# Design review: a minibinder against a Bacteroidota heme-binding protein

Target heme-binding protein: MSKLKHLLLITLFLQLIPDTYSSPAYPKRILATLTDSIDANKEVKQFNKKADAIIIIMETAAKSMSAEGVCMIAFIPTTTPERWISQMKVVGKMKTKDANLLGIVYTKASEMADTYKDSGSGVRPLLSGECGYKGGLIKPYKSGYIIAAFSGGSNAQDLAISKIGLSELEKGF

Starting binder: DRVRVAAMAGPDGRPREPPRLRAADGRHYLLYPTARGRRPAIMEIPPDAEIVYDADADPPDAVDLDALSDAERTALQERLR

Folding the sequences together gives this model.
């Protein structure tokens, strides 16, 4: 089998995985809020300048403790509206037999963005799609909040990786 | 370089911007994990893109991770690593 044939298969794979799923459109009120986020483009740039380095530090921490899964960091620039910017990185795996780790880490972060408490805190009944898992951390920062989360390790590993990510976010951006 | 993309609802039903997933090779993606879906949607974007969310934009097609062959799953994980 030639090296060119393997390259073509990989390229086609990335282009050939359609699905019939579709998401509903956002309501006009929510779209107007997102359009108004032009003022937050400067914060997007500042977060993104730091985010790559921070999420690689989390990846390194995960690898050092033999944890595989998905890292996430996020910044919520104000307490309202419900707006955030976030970054993820896959560390070794994104799915187990029983779990979509991309979805689980996002759900930890979304729970925290709604409750303003660490993931799995139990401060309210779980919403549809939430798992109530520990492993995510949230903290006030500037006029809003910063979030770090990991999914795929033990609870202790996930929290340790998230604590590292949150510490790096606190250093500023 | 502004990119018009679909927004999403988070698992709590509230609006959320899809997270940006950074891969080791420098490619960036938007990830559309839904609260009820087991099939994430993944869309490649330029690394320096400014994202503009549009209620009329089509969402990307979801990936059925369970339908991938082992080779396809491995290749996808390497691209997203």
């Amino acid at each position: 089998m030639s090296k060119l044939k393997h390259l073509l298969l990989i390229t086609l794979f990335l282009q050939l995985i359609p699905d019939t799923y579709s998401s509903p459109a956002y309501p006009k009120r929510i779209l107007a809020t997102l359009t108004d986020s032009i003022d937050a483009n400067k914060e997007v740039k500042q977060f993104n300048k730091k985010a790559d380095a921070i999420i690689i530090i989390m990846e390194t921490a995960a690898k050092s403790m033999s944890a595989e899964g998905v890292c996430m960091i996020a910044f919520i620039p104000t307490t309202t509206p419900e707006r955030w910017i976030s970054q993820m990185k896959v560390v070794g795996k994104m799915k187990t037999k029983d779990a979509n780790l991309l979805g689980i880490v996002y759900t930890k972060a979304s729970e925290m963005a709604d409750t303003y408490k660490d993931s799995g805190s139990g401060v309210r009944p779980l919403l549809s799609g939430e798992c109530g898992y520990k492993g995510g951390l949230i903290k006030p920062y500037k006029s809003g909040y910063i979030i770090a989360a990991f999914s795929g390790g033990s609870n202790a590993q996930d929290l340790a990786i998230s604590k590292i990510g949150l510490s790096e976010l606190e250093k500023g951006f | 370089d502004r990119v018009r993309v679909a927004a999403m609802a988070g698992p709590d039903g509230r609006p959320r911007e899809p997270p940006r997933l950074r891969a080791a090779d420098g490619r960036h993606y938007l990830l559309y994990p839904t609260a009820r879906g087991r099939r994430p949607a993944i869309m490649e974007i330029p690394p320096d893109a400014e994202i503009v969310y549009d209620a009329d934009a089509d969402p990307p097609d979801a990936v059925d991770l369970d339908a991938l062959s082992d080779a396809e799953r491995t290749a996808l994980q390497e691209r997203l690593r």

All structures and binding effects described here are computed predictions, not laboratory measurements.

## R to N at position 22, R to L at position 79

Binder R22 forms a salt bridge with target D52, rests against Q87 and pairs backbones with M88. Binder R79, in the helix, has no steady contact.

If these mutations were made, binding would probably be compromised, so the starting design remains the incumbent. The variant has no reliable pose. Losing the salt bridge is a plausible cause, but the two effects are not separated.

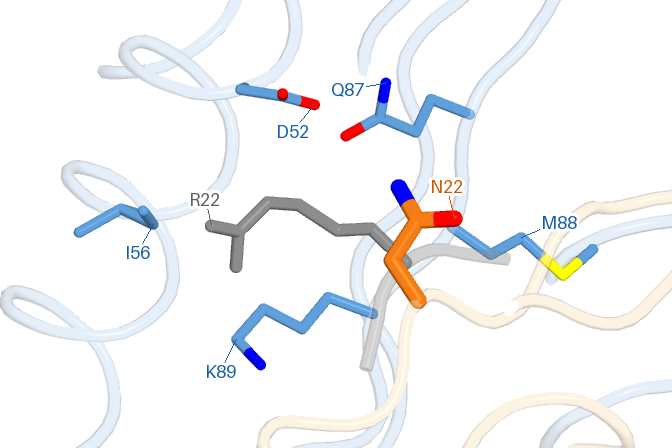
R to N at position 22, overlaid on the incumbent's pose near target D52, Q87 and M88, with the old side chain gray, the new orange and target residues blue. Each close-up shows one of several predicted models, with close polar atoms joined by dashes; the discussion ignores those that don't recur across predictions.

## L to F at position 65

Binder L65 sits in a loop against target M94 and K95. When introduced here, phenylalanine is predicted to impair binding, and it is dropped. No dependable complex emerges; the ring may be too bulky for this spot.

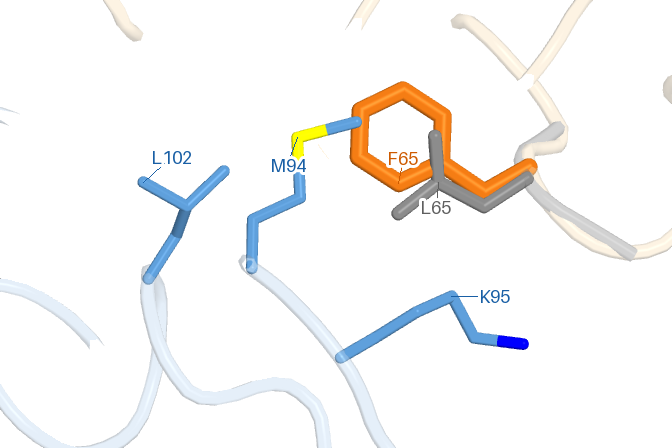
L to F at position 65, near target M94, K95 and L102.

## R to M at position 22

This mutation alone replaces the strand arginine that pairs with target D52. Prediction places it below the incumbent, with no settled pose. Methionine is long but, like asparagine, uncharged, which suggests that the positive charge matters.

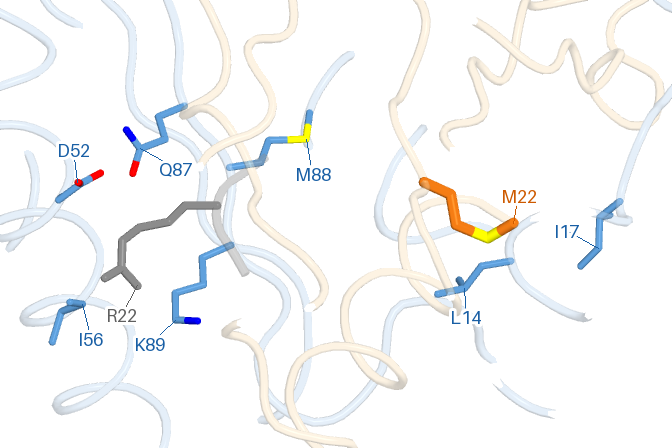
R to M at position 22, overlaid on the incumbent's pose near target D52, I56 and Q87.

## M to Q at position 8, R to P at position 16

Both are strand positions. Binder M8 touches target Y106 and makes a backbone hydrogen bond to Y26; binder R16 forms a salt bridge with target E82 and lies against W84.

Binding-wise, the variant is predicted to be impaired, and it is discarded. Its placement is uncertain. Proline removes a charge and may distort the strand, though either mutation could be responsible.

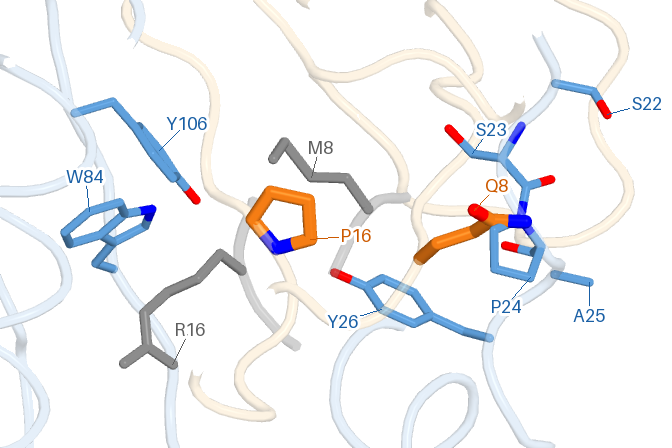
M to Q at position 8 and R to P at position 16, overlaid on the incumbent's pose near target Y26, W84 and Y106.

## Y to A at position 53

Binder Y53, on a strand, leans on target L34. The alanine variant is expected to bind less tightly than the incumbent. It finds no convincing pose, perhaps because the ring supports that contact or the binder's own fold.

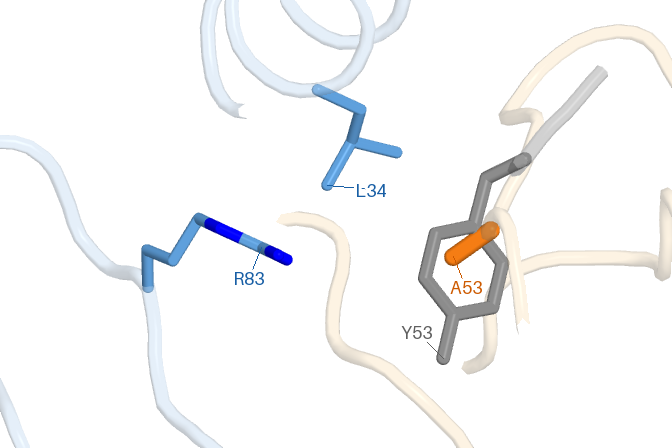
Y to A at position 53, overlaid on the incumbent's pose near target L34 and R83.

## P to F at position 33

Binder P33, on a strand, touches target Y106. If this mutation were made, binding would probably be improved, and the variant becomes the incumbent.

F33 reaches target M88, L102, G103 and Y106, likely covering this nonpolar patch more fully than proline can. The pose shifts: binder P40 meets target N100, while binder P11 and R14 lose their packing against target S110 and E82, respectively.

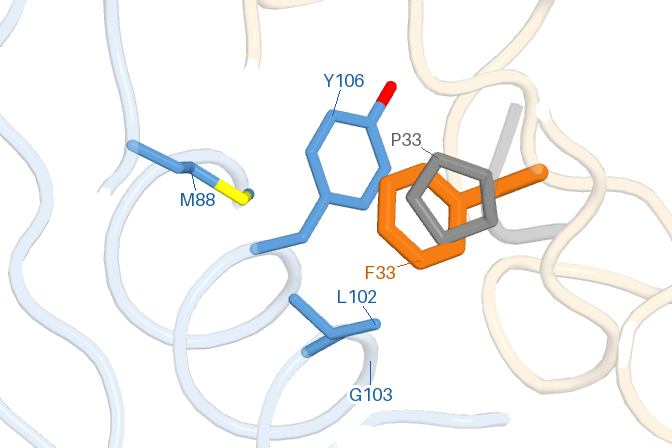
P to F at position 33, near target M88, L102, G103 and Y106.

## R to F at position 73

Binder R73, in the helix, only grazes target M94 and K95. Once introduced, phenylalanine improves predicted binding and is carried forward with F33.

In an adjusted pose the ring settles against both residues, although binder E17 stops packing against target R83. Methionine and the hydrocarbon stem of lysine plausibly suit an aromatic neighbor better than a positive one.

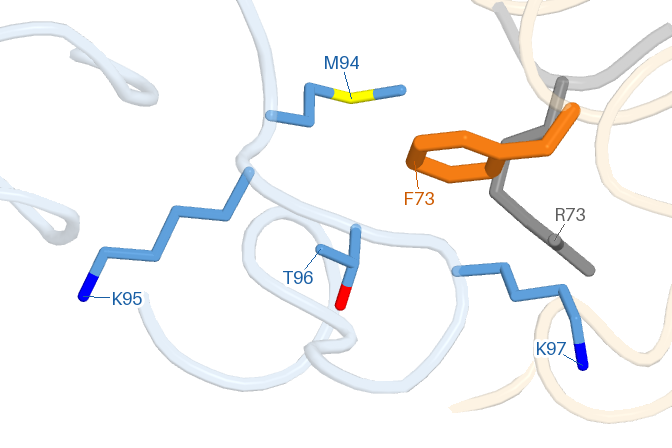
R to F at position 73, with the old binder overlaid on the new pose near target M94 and K95.

## M to V at position 43

Binder M43 is a strand residue without a steady target contact. Modeling places the valine variant far below the incumbent.

V43 makes no steady contact either, but the binder moves: its F33 leaves target G103 and Y106 and meets F13 and I17. The effect appears indirect, possibly through the binder's internal packing.

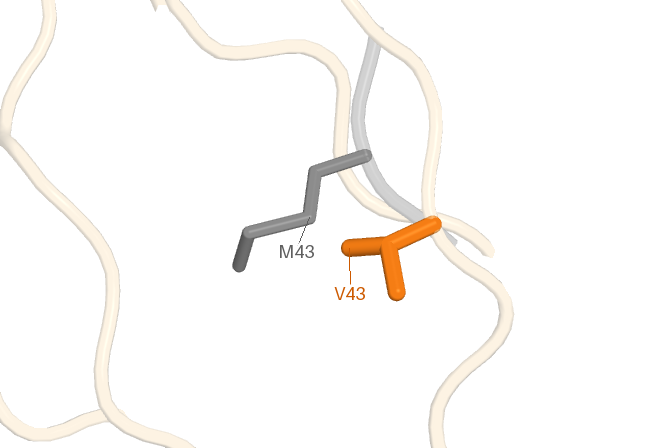
M to V at position 43, with no target residue close enough to draw.

## M to L at position 8

In the current incumbent, binder M8 no longer has a steady target contact. For binding, the leucine variant is modeled as impaired and is set aside. The pose shifts and leucine gains no partner, so the contacts do not explain the loss.

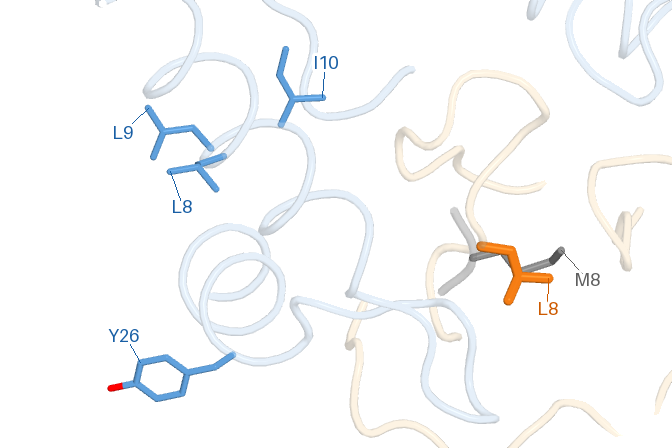
M to L at position 8, near target L9, I10 and Y26.

## M to P at position 8, A to G at position 55

Binder M8 lacks a steady partner, and loop residue A55 only brushes target Y26 and K28. This variant is predicted to bind less tightly than the incumbent. Neither new residue engages the target in the altered pose. Both change backbone flexibility, which might unsettle the fold.

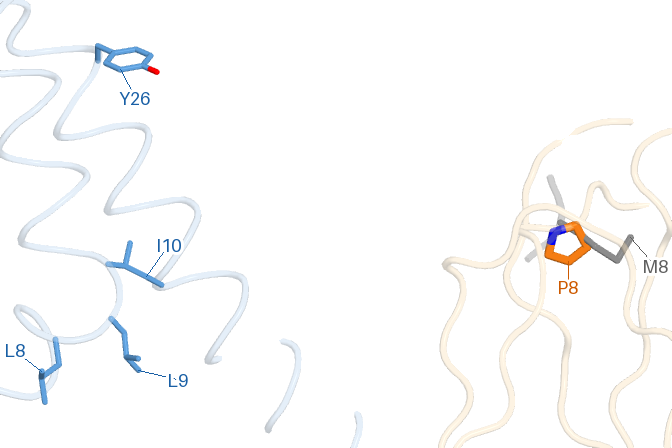
M to P at position 8, near target L9, I10 and Y26.

## M to P at position 8

Here proline replaces the same unengaged methionine while binder A55 stays. If this mutation were made alone, binding would probably still be compromised, so M8 is retained.

The pose moves and proline has no steady contact. Since leucine also falls short, methionine's flexible, unbranched shape may be what matters.

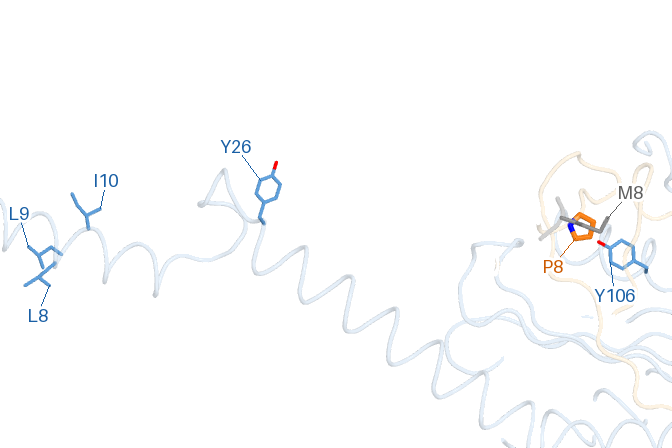
M to P at position 8, near target I10, Y26 and Y106.

## L to F at position 80

Binder L80, in the helix, lies against target M94. When introduced here, phenylalanine sharply impairs predicted binding and is rejected.

The ring touches target V90 as well as M94, and binder E17 regains packing with target R83. The pose shifts, however, so the added bulk may cost more in overall fit than these contacts return.

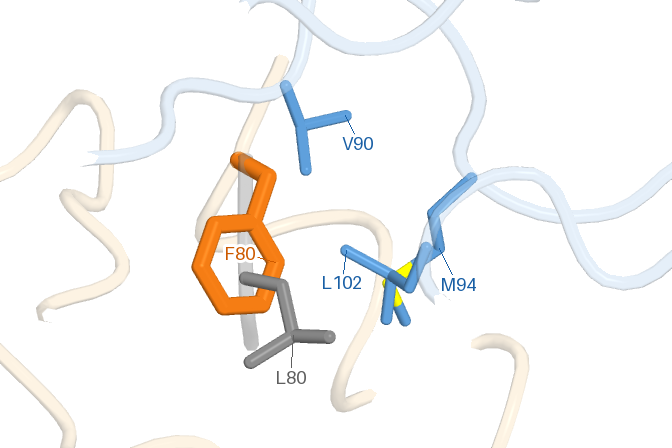
L to F at position 80, near target V90, M94 and L102.

## E to R at position 17

Binder E17, in a loop, forms a salt bridge with target R83 and a backbone hydrogen bond to W84. Prediction puts the charge reversal below the incumbent.

R17 keeps the W84 bond, forms a salt bridge with target D39 and pairs backbones with E82, but lies near the positive R83. As the pose shifts, binder P19 and R20 lose their contacts with target M88. Repulsion and disrupted strand pairing probably outweigh the gains.

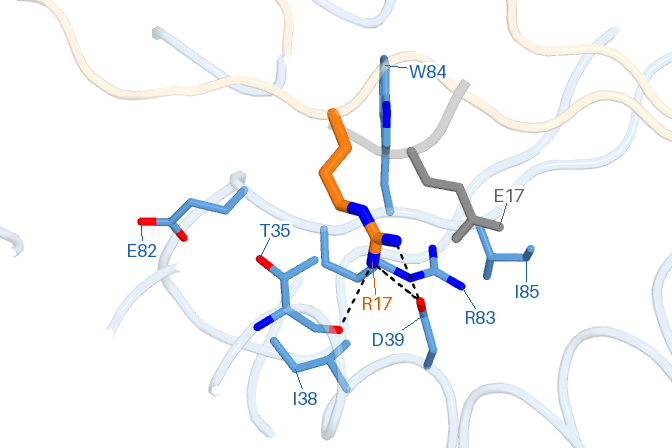
E to R at position 17, near target D39, E82, R83 and W84.

## P to M at position 15, A to S at position 24

Binder P15, on a strand, skims target Y26 and E82; binder A24, in a loop, just reaches target K89. Binding-wise, the variant is predicted to be greatly improved, and it becomes the incumbent.

The S24 hydroxyl forms a hydrogen bond with target K89, while M15 only grazes E82. In the shifted pose, binder R16 packs against target S110 and bonds to its backbone, though binder D12 nears the like-charged target E130. Serine's bond and a strand freed of proline could both help; neither is tested alone.

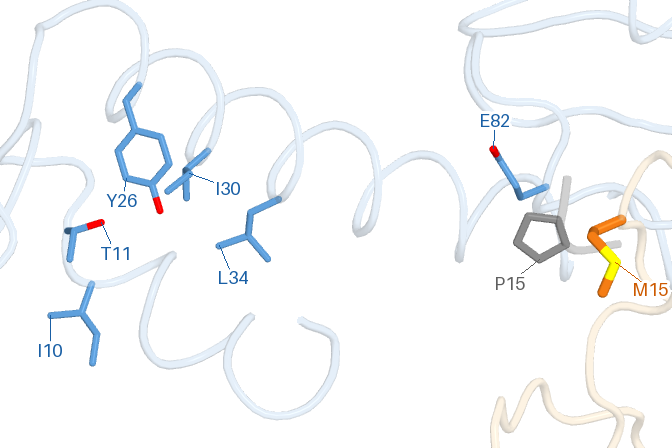
P to M at position 15, near target Y26 and E82.

## P to M at position 19, Q to F at position 77

Binder P19, in a loop, nestles against target S86, M88 and Y106. Binder Q77, in the helix, touches target K93 and M94 and bonds to the M94 backbone.

This variant is expected to bind far less tightly than the incumbent, and no trustworthy pose results. The cause could be the loss of proline's rigidity, glutamine's hydrogen bond or both.

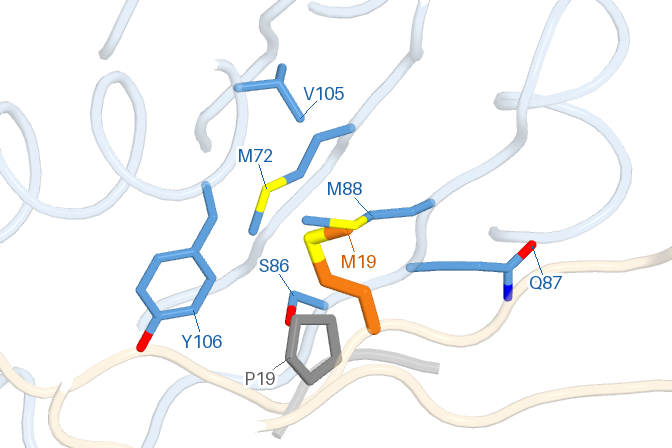
P to M at position 19, overlaid on the incumbent's pose near target S86, M88 and Y106.

## F to H at position 33

Binder F33 now rests on target G103 and Y106. If this mutation were made, binding would probably be severely compromised, so phenylalanine stays.

H33 retains only Y106, and binder M8 loses the contact it has regained with that tyrosine as the pose moves. A smaller, more polar ring likely suits this patch poorly.

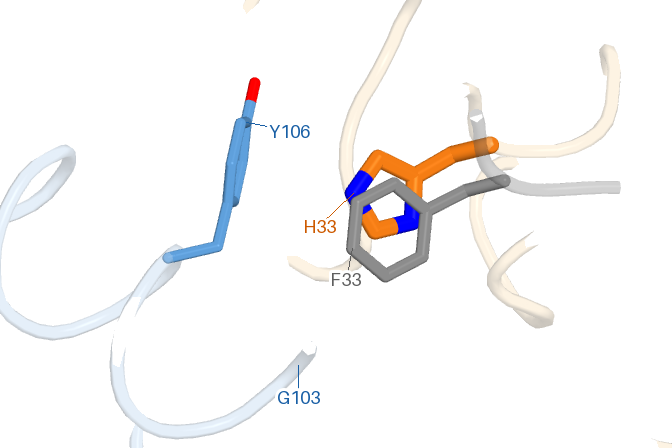
F to H at position 33, near target G103 and Y106.

## The combined mutations at positions 15, 24, 33 and 73

The best design carries P to M at position 15, A to S at position 24, P to F at position 33 and R to F at position 73. It is predicted to bind far better than the start, with a confidently modeled interface.

Final binder: DRVRVAAMAGPDGRMREPPRLRASDGRHYLLYFTARGRRPAIMEIPPDAEIVYDADADPPDAVDLDALSDAEFTALQERLR

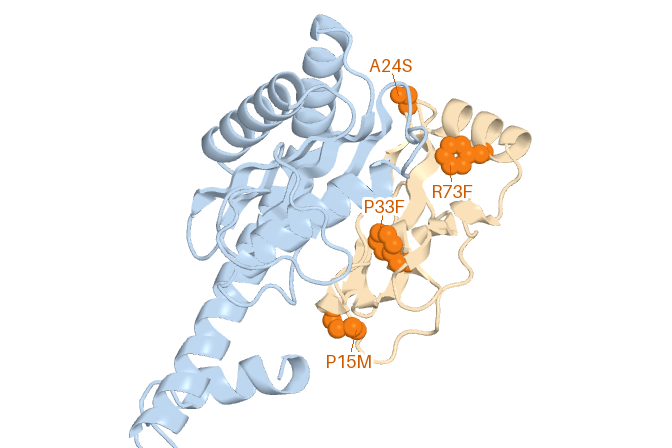
The whole final complex, with the target pale blue, the binder pale orange and side chains that differ from the start as orange spheres.

The predictions favor a binder strand whose positions 20 and 22 pair with the target backbone at S86 and M88. Complementary charges flank it: binder E17 for target R83, and binder R22 for target D52. They also favor phenylalanine at position 33, against target G103 and Y106, and at position 73, against target M94 and K95. Binder L76, Q77 and L80 complete the packing around M94. Methionine at 15 and a hydrogen-bonding serine at 24 are supported only as a pair.

On the binder, the predictions argue against neutralizing position 22, reversing the charge at 17, placing histidine at 33, trimming Y53, or replacing P19 and Q77 together. Aromatic bulk helps only selectively, as leucine is preferred at 65 and 80. M8 and M43 also appear worth keeping, since even a residue without a steady target contact can influence the modeled pose.